Interface mutations in a nanobody designed against a molybdopterin synthase subunit

The target was the sulfur carrier subunit of molybdopterin synthase from a Euryarchaeota archaeon, possibly one domain of it.

Target sequence: MGEDSEYHRAIKVKLLLFGSIAEIFGRKNLEVAVEYGTTVNQLISRFHLSDKILSGIKIAVEGQIIDDLDIQLRDSSEIALMPPFSGG

Starting nanobody: EVQLVESGGGLVQAGGSLRLSCAASGFTISNALNYWYRQAPGKEREWVAAIYARGSTTYADSVKGRFTISRDNSKNTVYLQMNSLKPEDTAVYYCNVYAFTRSDIAQEYWGQGTQVTVSS

Predicted complex (target, then binder):
């Protein structure tokens, strides 16, 4: 009854970091709180990675590679950040 | 208690230099993601520079070649060396940190800001 929509809610998401992104962050996983309604693009942009690192990046949400970065994150989403690797 | 405290701001003539400091207490910045942001009057806050956990750095195009972010782990402090300052650099500068717990949970902290004013 007294709860209203003025109070926004945080959600928690898990980032799975690969390749050069994992090296830069010094970890392969992190959990971060974001506001409800945050998009995949907004989340990635918060870290301000260089264009060289982001070039050719593939992003998966819940194991599915996505092209539309404007989709909204859900609580407990797993987002994989996979820079290109021609690992030979 | 957890604190981020910026210092080093002030008034400087165009072409001059300032070094901003962001001293952290209550957590360790050595494995953190560290950022500087700024906000000029009438403008939205903008990102300036980052130094990541392993020491690599990135910069906004407007400051590349003039500003240098660095970290001194022994003093638990991040710096922003600002050279060749322009009136357009006038803003409140904020320190921002993502610090990690042992379980890789990120916690975000912001400082209170320090004013930089560049006169022509």
């Amino acid at each position: 009854m007294g709860e209203d929509s003025e109070y926004h809610r945080a959600i928690k998401v898990k980032l799975l970091l690969f390749g050069s992104i994992a090296e830069i962050f010094g970890r392969k996983n992190l959990e971060v709180a974001v506001e409800y309604g945050t998009t995949v693009n907004q989340l990635i942009s918060r870290f301000h990675l260089s264009d060289k690192i982001l070039s050719g990046i593939k992003i998966a949400v819940e194991g599915q590679i996505i092209d539309d970065l404007d989709i909204q994150l859900r609580d407990s989403s797993e987002i994989a950040l996979m820079p290109p690797f021609s690992g030979g | 208690e957890v604190q981020l405290v910026e210092s080093g701001g002030g008034l400087v003539q165009a072409g001059g230099s300032l070094r901003l400091s962001c001293a952290a207490s209550g957590f360790t910045i050595s494995n953190a993601l560290n950022y500087w942001y700024r906000q000029a009057p009438g403008k939205e806050r903008e990102w300036v520079a980052a130094i990541y956990a392993r020491g690599s750095t990135t910069y906004a195009d407007s400051v590349k070649g003039r500003f240098t972010i660095s970290r001194d782990n022994s003093k638990n402090t991040v710096y922003l060396q600002m050279n060749s300052l322009k009136p357009e650099d006038t803003a409140v500068y904020y320190c921002n940190v993502y610090a990690f717990t042992r379980s890789d949970i990120a916690q975000e902290y912001w400082g209170q800001g320090t004013q930089v004013t560049v006169s022509s």

The site comprised the target's helical residues Glu23–Phe25, Arg46, Phe47 and Ile53, the loop residues Gly26, Arg27 and His48–Ser50, and the strand Asn29–Val32. Numbering is sequential along each chain, not by an antibody scheme. All structures and binding outcomes were computed predictions, not measurements. Each step mutated the parent, the best nanobody up to that point.

1. In S56D+I105T, Ser56 in CDR2 had grazed target Ile24, and Ile105 in CDR3 had rested against target Glu31. The pair was predicted to strengthen binding, and the variant became the parent. Asp56 packed against Ile24 and Thr105 hydrogen-bonded to Glu31. A hydroxyl plausibly suited that carboxylate, although neither mutation was tested alone.

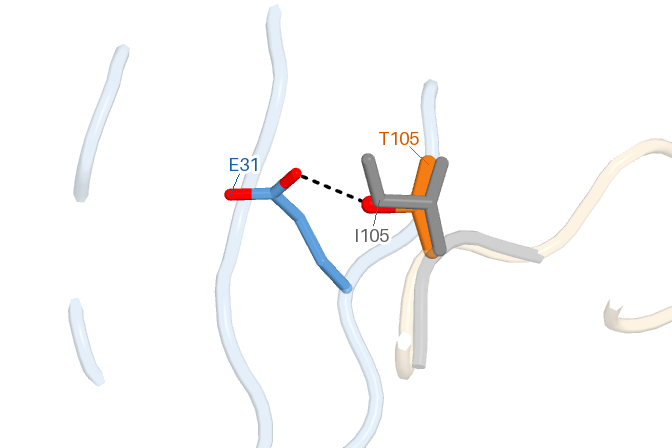
I105T beside target Glu31, with the old side chain gray, the new one orange and target residues blue. In every panel, a dashed line is a polar contact in that particular model; the text follows the consensus of the predictions, so the two can differ.

2. Y52S replaced a CDR2 tyrosine that lay against target Ile24, Phe25 and Leu49 and hydrogen-bonded to the backbone of Phe47 and His48. Of the two designs, the parent was by far the better predicted binder. Ser52 touched only Ile24, and binder residues 54 and 56 lost their contacts. Serine was probably too short to span both helices.

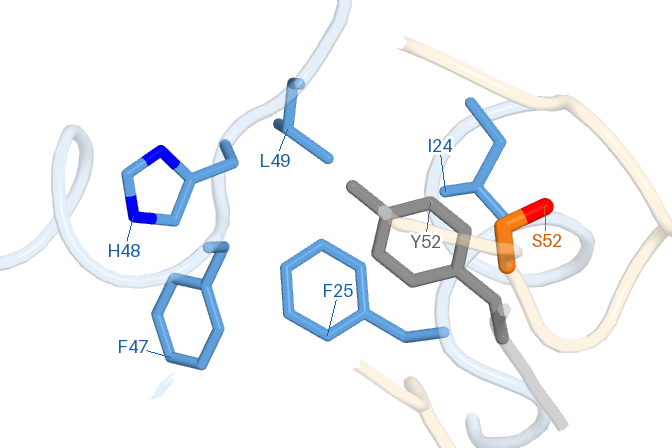
Y52S with target Ile24, Phe25, Phe47, His48 and Leu49.

3. R54S altered a CDR2 arginine that touched target Gly26 and shared a backbone hydrogen bond with Ile24. Predicted affinity increased, and the mutation was carried forward. Ser54 kept that bond and packed against Ile24, though binder Asp56 lost its hold there. Arginine had formed no salt bridge, so a compact residue may have fitted at less cost.

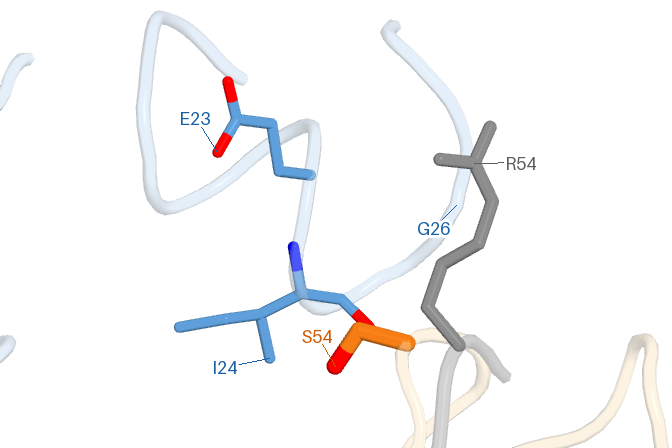
R54S with target Glu23, Ile24 and Gly26.

4. F100Y added a hydroxyl to a CDR3 ring lying against target Arg27 and Leu30. The prediction was for weaker binding. Tyr100 kept both contacts, but binder Asp104 and Ala106 lost their packing against target Asn29 and Val32. The hydroxyl gained no hydrogen bond to the target and may have displaced the loop.

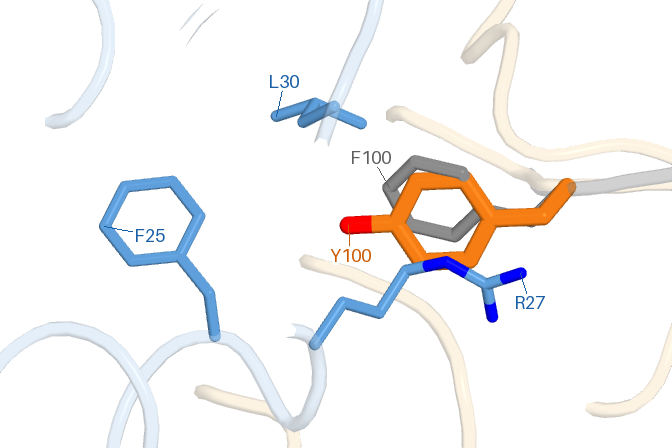
F100Y with target Phe25, Arg27 and Leu30.

5. In T58K+D104N, Thr58 in CDR2 had bonded to the target's His48 backbone and touched Ser50. Asp104 in CDR3 had formed a salt bridge with target Arg27, touched Asn29 and paired with the Glu31 backbone. The parent remained the better predicted binder. Lys58 extended its contacts to Leu49, while Asn104 exchanged the salt bridge for neutral hydrogen bonds. The lost charge pair may have outweighed the additions.

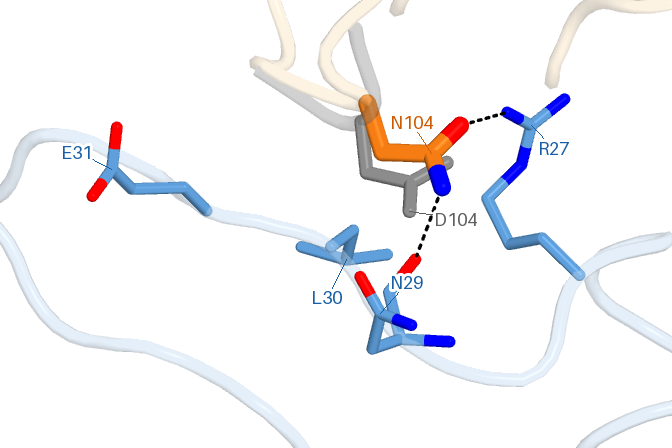
D104N with target Arg27, Asn29, Leu30 and Glu31.

6. L33T shortened a CDR1 leucine seated against target Phe25 and Phe47. Modelled affinity fell sharply. Thr33 only brushed Phe25, and CDR3's contacts shifted, with binder Asp104 losing its backbone bond to target Glu31. The two aromatic rings apparently needed a longer nonpolar partner.

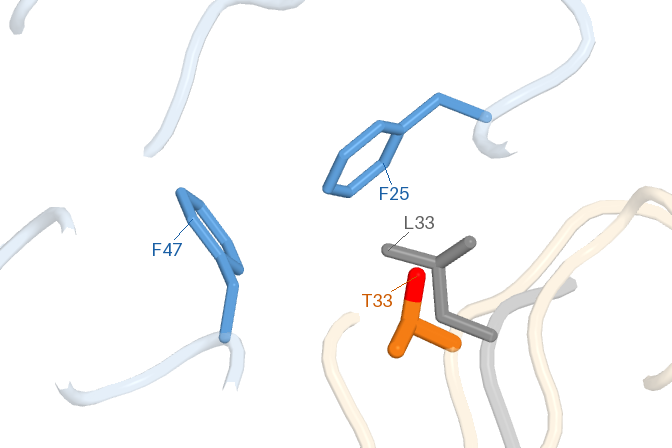
L33T with target Phe25 and Phe47.

7. In Y35W+S54N+T105I, Tyr35 in CDR1 had packed against target Phe47 and His48 and bonded to the Phe47 backbone. Ser54 and Thr105 had bonded to target Ile24 and Glu31. Together the mutations were predicted to weaken binding greatly. All three new residues packed against the target, but all three hydrogen bonds disappeared, as did binder Thr58's contacts. Added bulk seemingly could not replace well-placed polar groups.

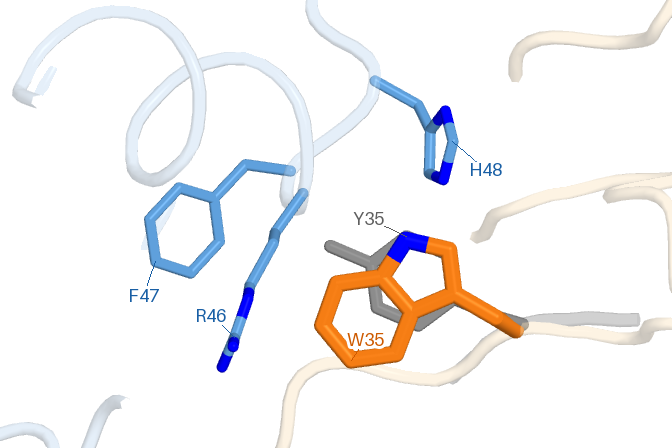
Y35W with target Arg46, Phe47 and His48.

8. Y35N+A53L+S103W changed Tyr35, the partner of target Phe47 and His48, along with Ala53 in CDR2, backbone-bonded to target Ile24, and Ser103 in CDR3, which skimmed target Arg27. The comparison strongly favored the parent as the predicted binder. Asn35 scarcely reached His48, Leu53 moved its backbone bond to Phe25, and Trp103 found no stable partner. Losing the tyrosine ring and shifting CDR2 could both have contributed.

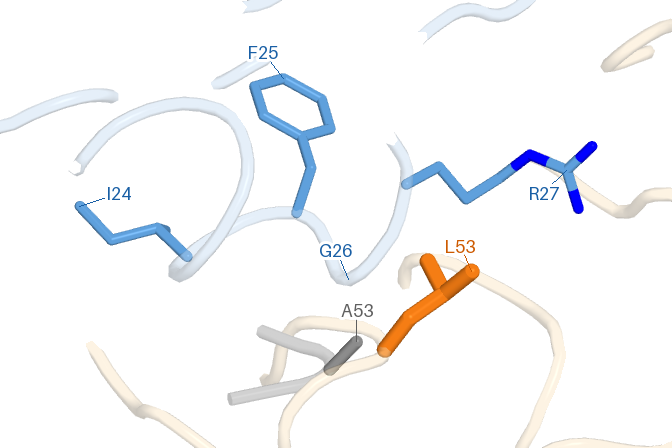
A53L with target Ile24, Phe25, Gly26 and Arg27.

9. In S54M+F100P+D104N, Ser54 had bonded to target Ile24, Phe100 had touched Arg27 and Leu30, and Asp104 had paired with Arg27's charge. Expected affinity decreased markedly. Met54 touched only Glu23, Pro100 missed Leu30, and Asn104 again lacked the salt bridge. The cost was probably shared between CDR2 and CDR3.

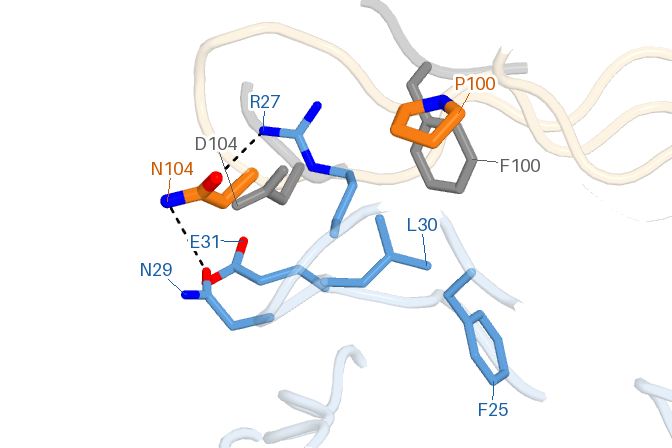
D104N+F100P with target Phe25, Arg27, Asn29, Leu30 and Glu31.

10. A53V+D56L+T58N lay wholly in CDR2, where Ala53 had bonded to the target's Ile24 backbone, Asp56 had grazed Ile24, and Thr58 had engaged His48 and Ser50. Binding was predicted to strengthen, and this variant became the parent. Val53 kept its backbone bond while adding contact with Phe25 and Gly26, Leu56 packed against Ile24, and Asn58 preserved threonine's contacts. Better coverage of the hydrophobic helix end was a likely cause, though no mutation was isolated.

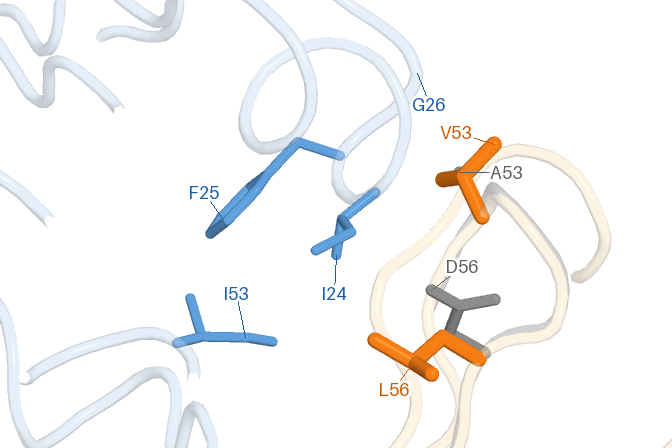
A53V+D56L with target Ile24, Phe25, Gly26 and Ile53.

11. N31H+Y35D+T105A replaced Asn31 in CDR1, Tyr35 and Thr105, which had hydrogen-bonded to target Arg27, the Phe47 backbone and Glu31, respectively. The better predicted binder was the parent. His31 made no lasting contact, Asp35 only approached Arg46 and His48, and Ala105 hardly met Glu31. The loss of those bonds and of tyrosine's packing plausibly explained the decline.

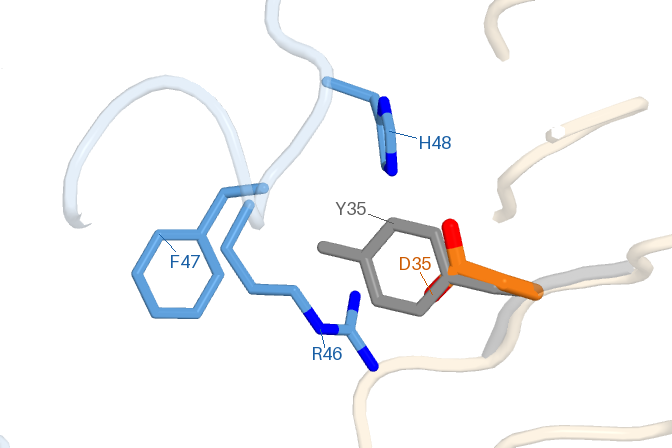
Y35D with target Arg46, Phe47 and His48.

12. Y35L+T105A+E108D again changed the partners of target Phe47, His48 and Glu31, together with Glu108 in CDR3, which had formed a salt bridge with target Arg46. Computed affinity decreased. Leu35 and Ala105 made only marginal contact, and Asp108 had no consistent partner. Hydrophobicity alone apparently could not replace tyrosine, and aspartate was probably too short for Arg46.

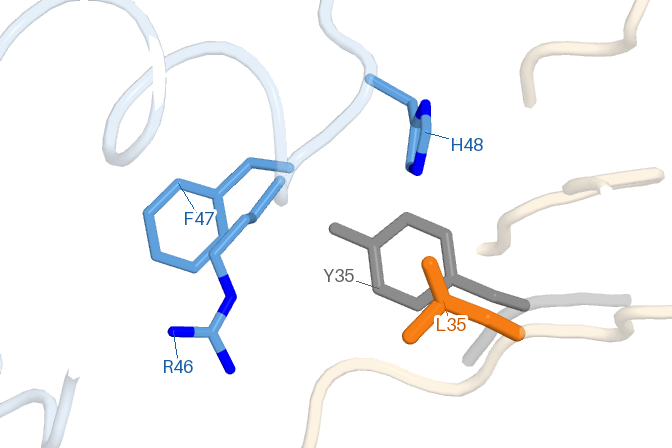
Y35L with target Arg46, Phe47 and His48.

13. In Y52M+N58L+D104W, Tyr52 had bonded to the target backbone from Phe47 to Leu49, Asn58 to that of His48, and Asp104 to the Arg27 side chain. The prediction indicated weaker binding. Met52 packed against Ile24 and Phe25, Leu58 against Leu49, and Trp104 against Lys14 and Asn29–Glu31. This packing apparently did not repay the lost side-chain hydrogen bonds and salt bridge.

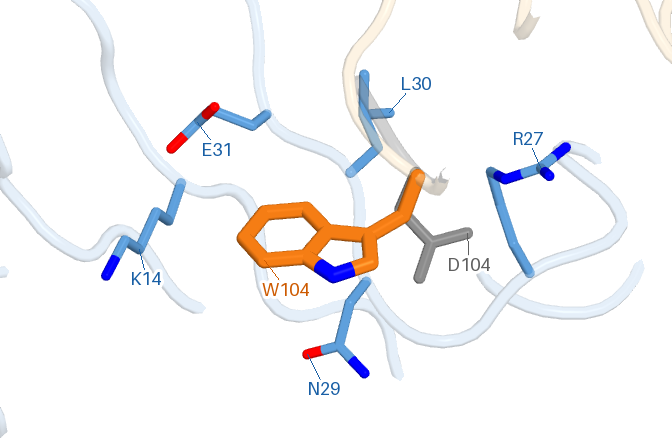
D104W with target Lys14, Arg27, Asn29, Leu30 and Glu31.

14. Y35S+D104S removed the ring lying against target Phe47 and His48 and the carboxylate facing target Arg27. Of parent and variant, the parent was predicted to bind far better. Ser35 barely reached His48, Ser104 kept only the backbone bond to Glu31, and binder Leu33 lost target Phe25. Both serines probably fell short of their partners.

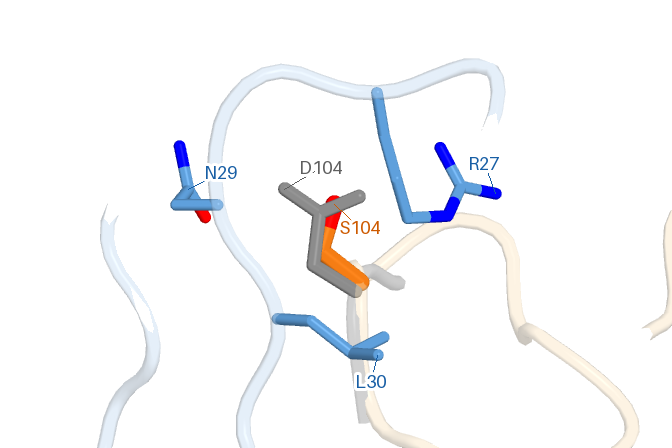
D104S with target Arg27, Asn29 and Leu30.

15. A106Y enlarged a CDR3 alanine that paired with the target's Glu31 backbone and touched Val32. Predicted affinity declined. Tyr106 added contact with target Leu30 and a backbone bond to Ala33, but binder Phe100 lost Leu30, and Asp104 lost Asn29 and Glu31. The ring may have crowded its neighbors off the strand.

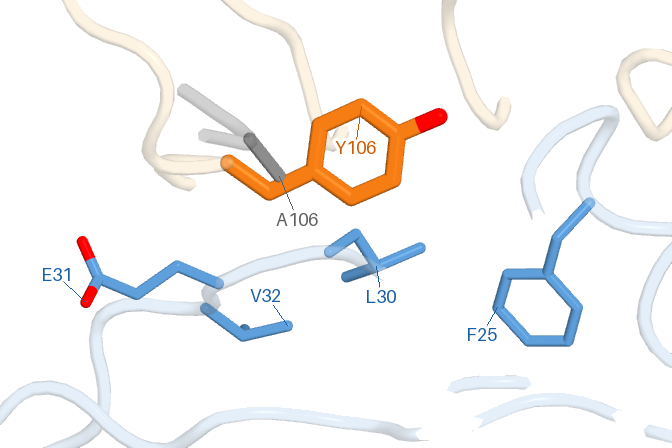
A106Y with target Phe25, Leu30, Glu31 and Val32.

16. N31K replaced the asparagine hydrogen-bonded to target Arg27. On this prediction, binding was about the same, and the parent was retained. Lys31 only grazed Arg27, suggesting that the bond had contributed little.

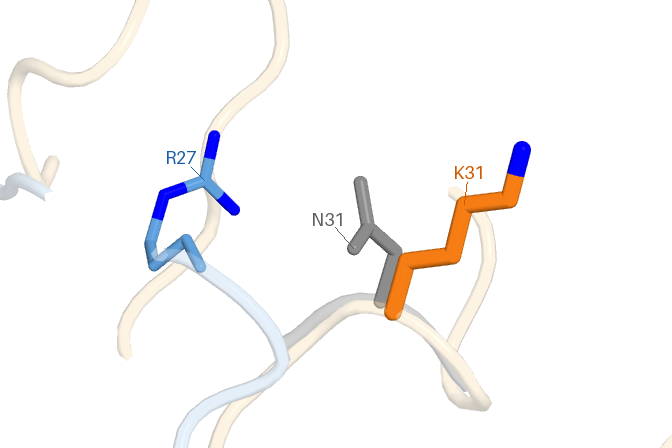
N31K with target Arg27.

The best design overall came from step 10 and carried A53V+R54S+S56L+T58N+I105T. It was predicted to bind far better than the starting nanobody, with a confidently modelled interface.

Final nanobody: EVQLVESGGGLVQAGGSLRLSCAASGFTISNALNYWYRQAPGKEREWVAAIYVSGLTNYADSVKGRFTISRDNSKNTVYLQMNSLKPEDTAVYYCNVYAFTRSDTAQEYWGQGTQVTVSS

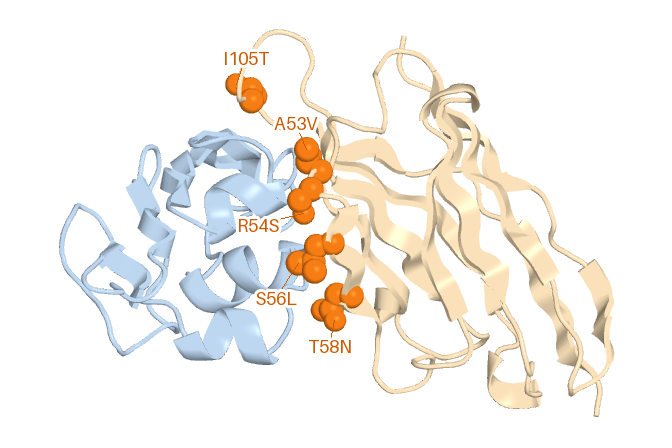
The final complex, with the target pale blue, the binder pale orange and side chains that differ from the start as orange spheres.

The predictions favored a binder that covered target Ile24, Phe25 and Phe47 with hydrophobic side chains while hydrogen-bonding to the nearby backbone. Binder Leu33 and Tyr52 had the clearest support, since shortening either alone was very costly. Every variant lacking Tyr35 also fared worse, though always with other mutations present. Unmutated Tyr37 and Trp47 of the binder held target His48, and Tyr98 met Val32, Arg46 and Phe47. CDR2 appeared to suit a small residue at 54, moderate nonpolar residues at 53 and 56, and threonine or asparagine at 58.

Along the target strand, the predictions favored binder Phe100 over tyrosine and a small residue at 106. Combined mutations pointed, less firmly, to a hydroxyl at 105 for target Glu31, and to binder Asp104 and Glu108 for target Arg27 and Arg46. The changes to avoid were those that shortened the central hydrophobic residues, crowded CDR3, or traded hydrogen bonds and salt bridges for bulk.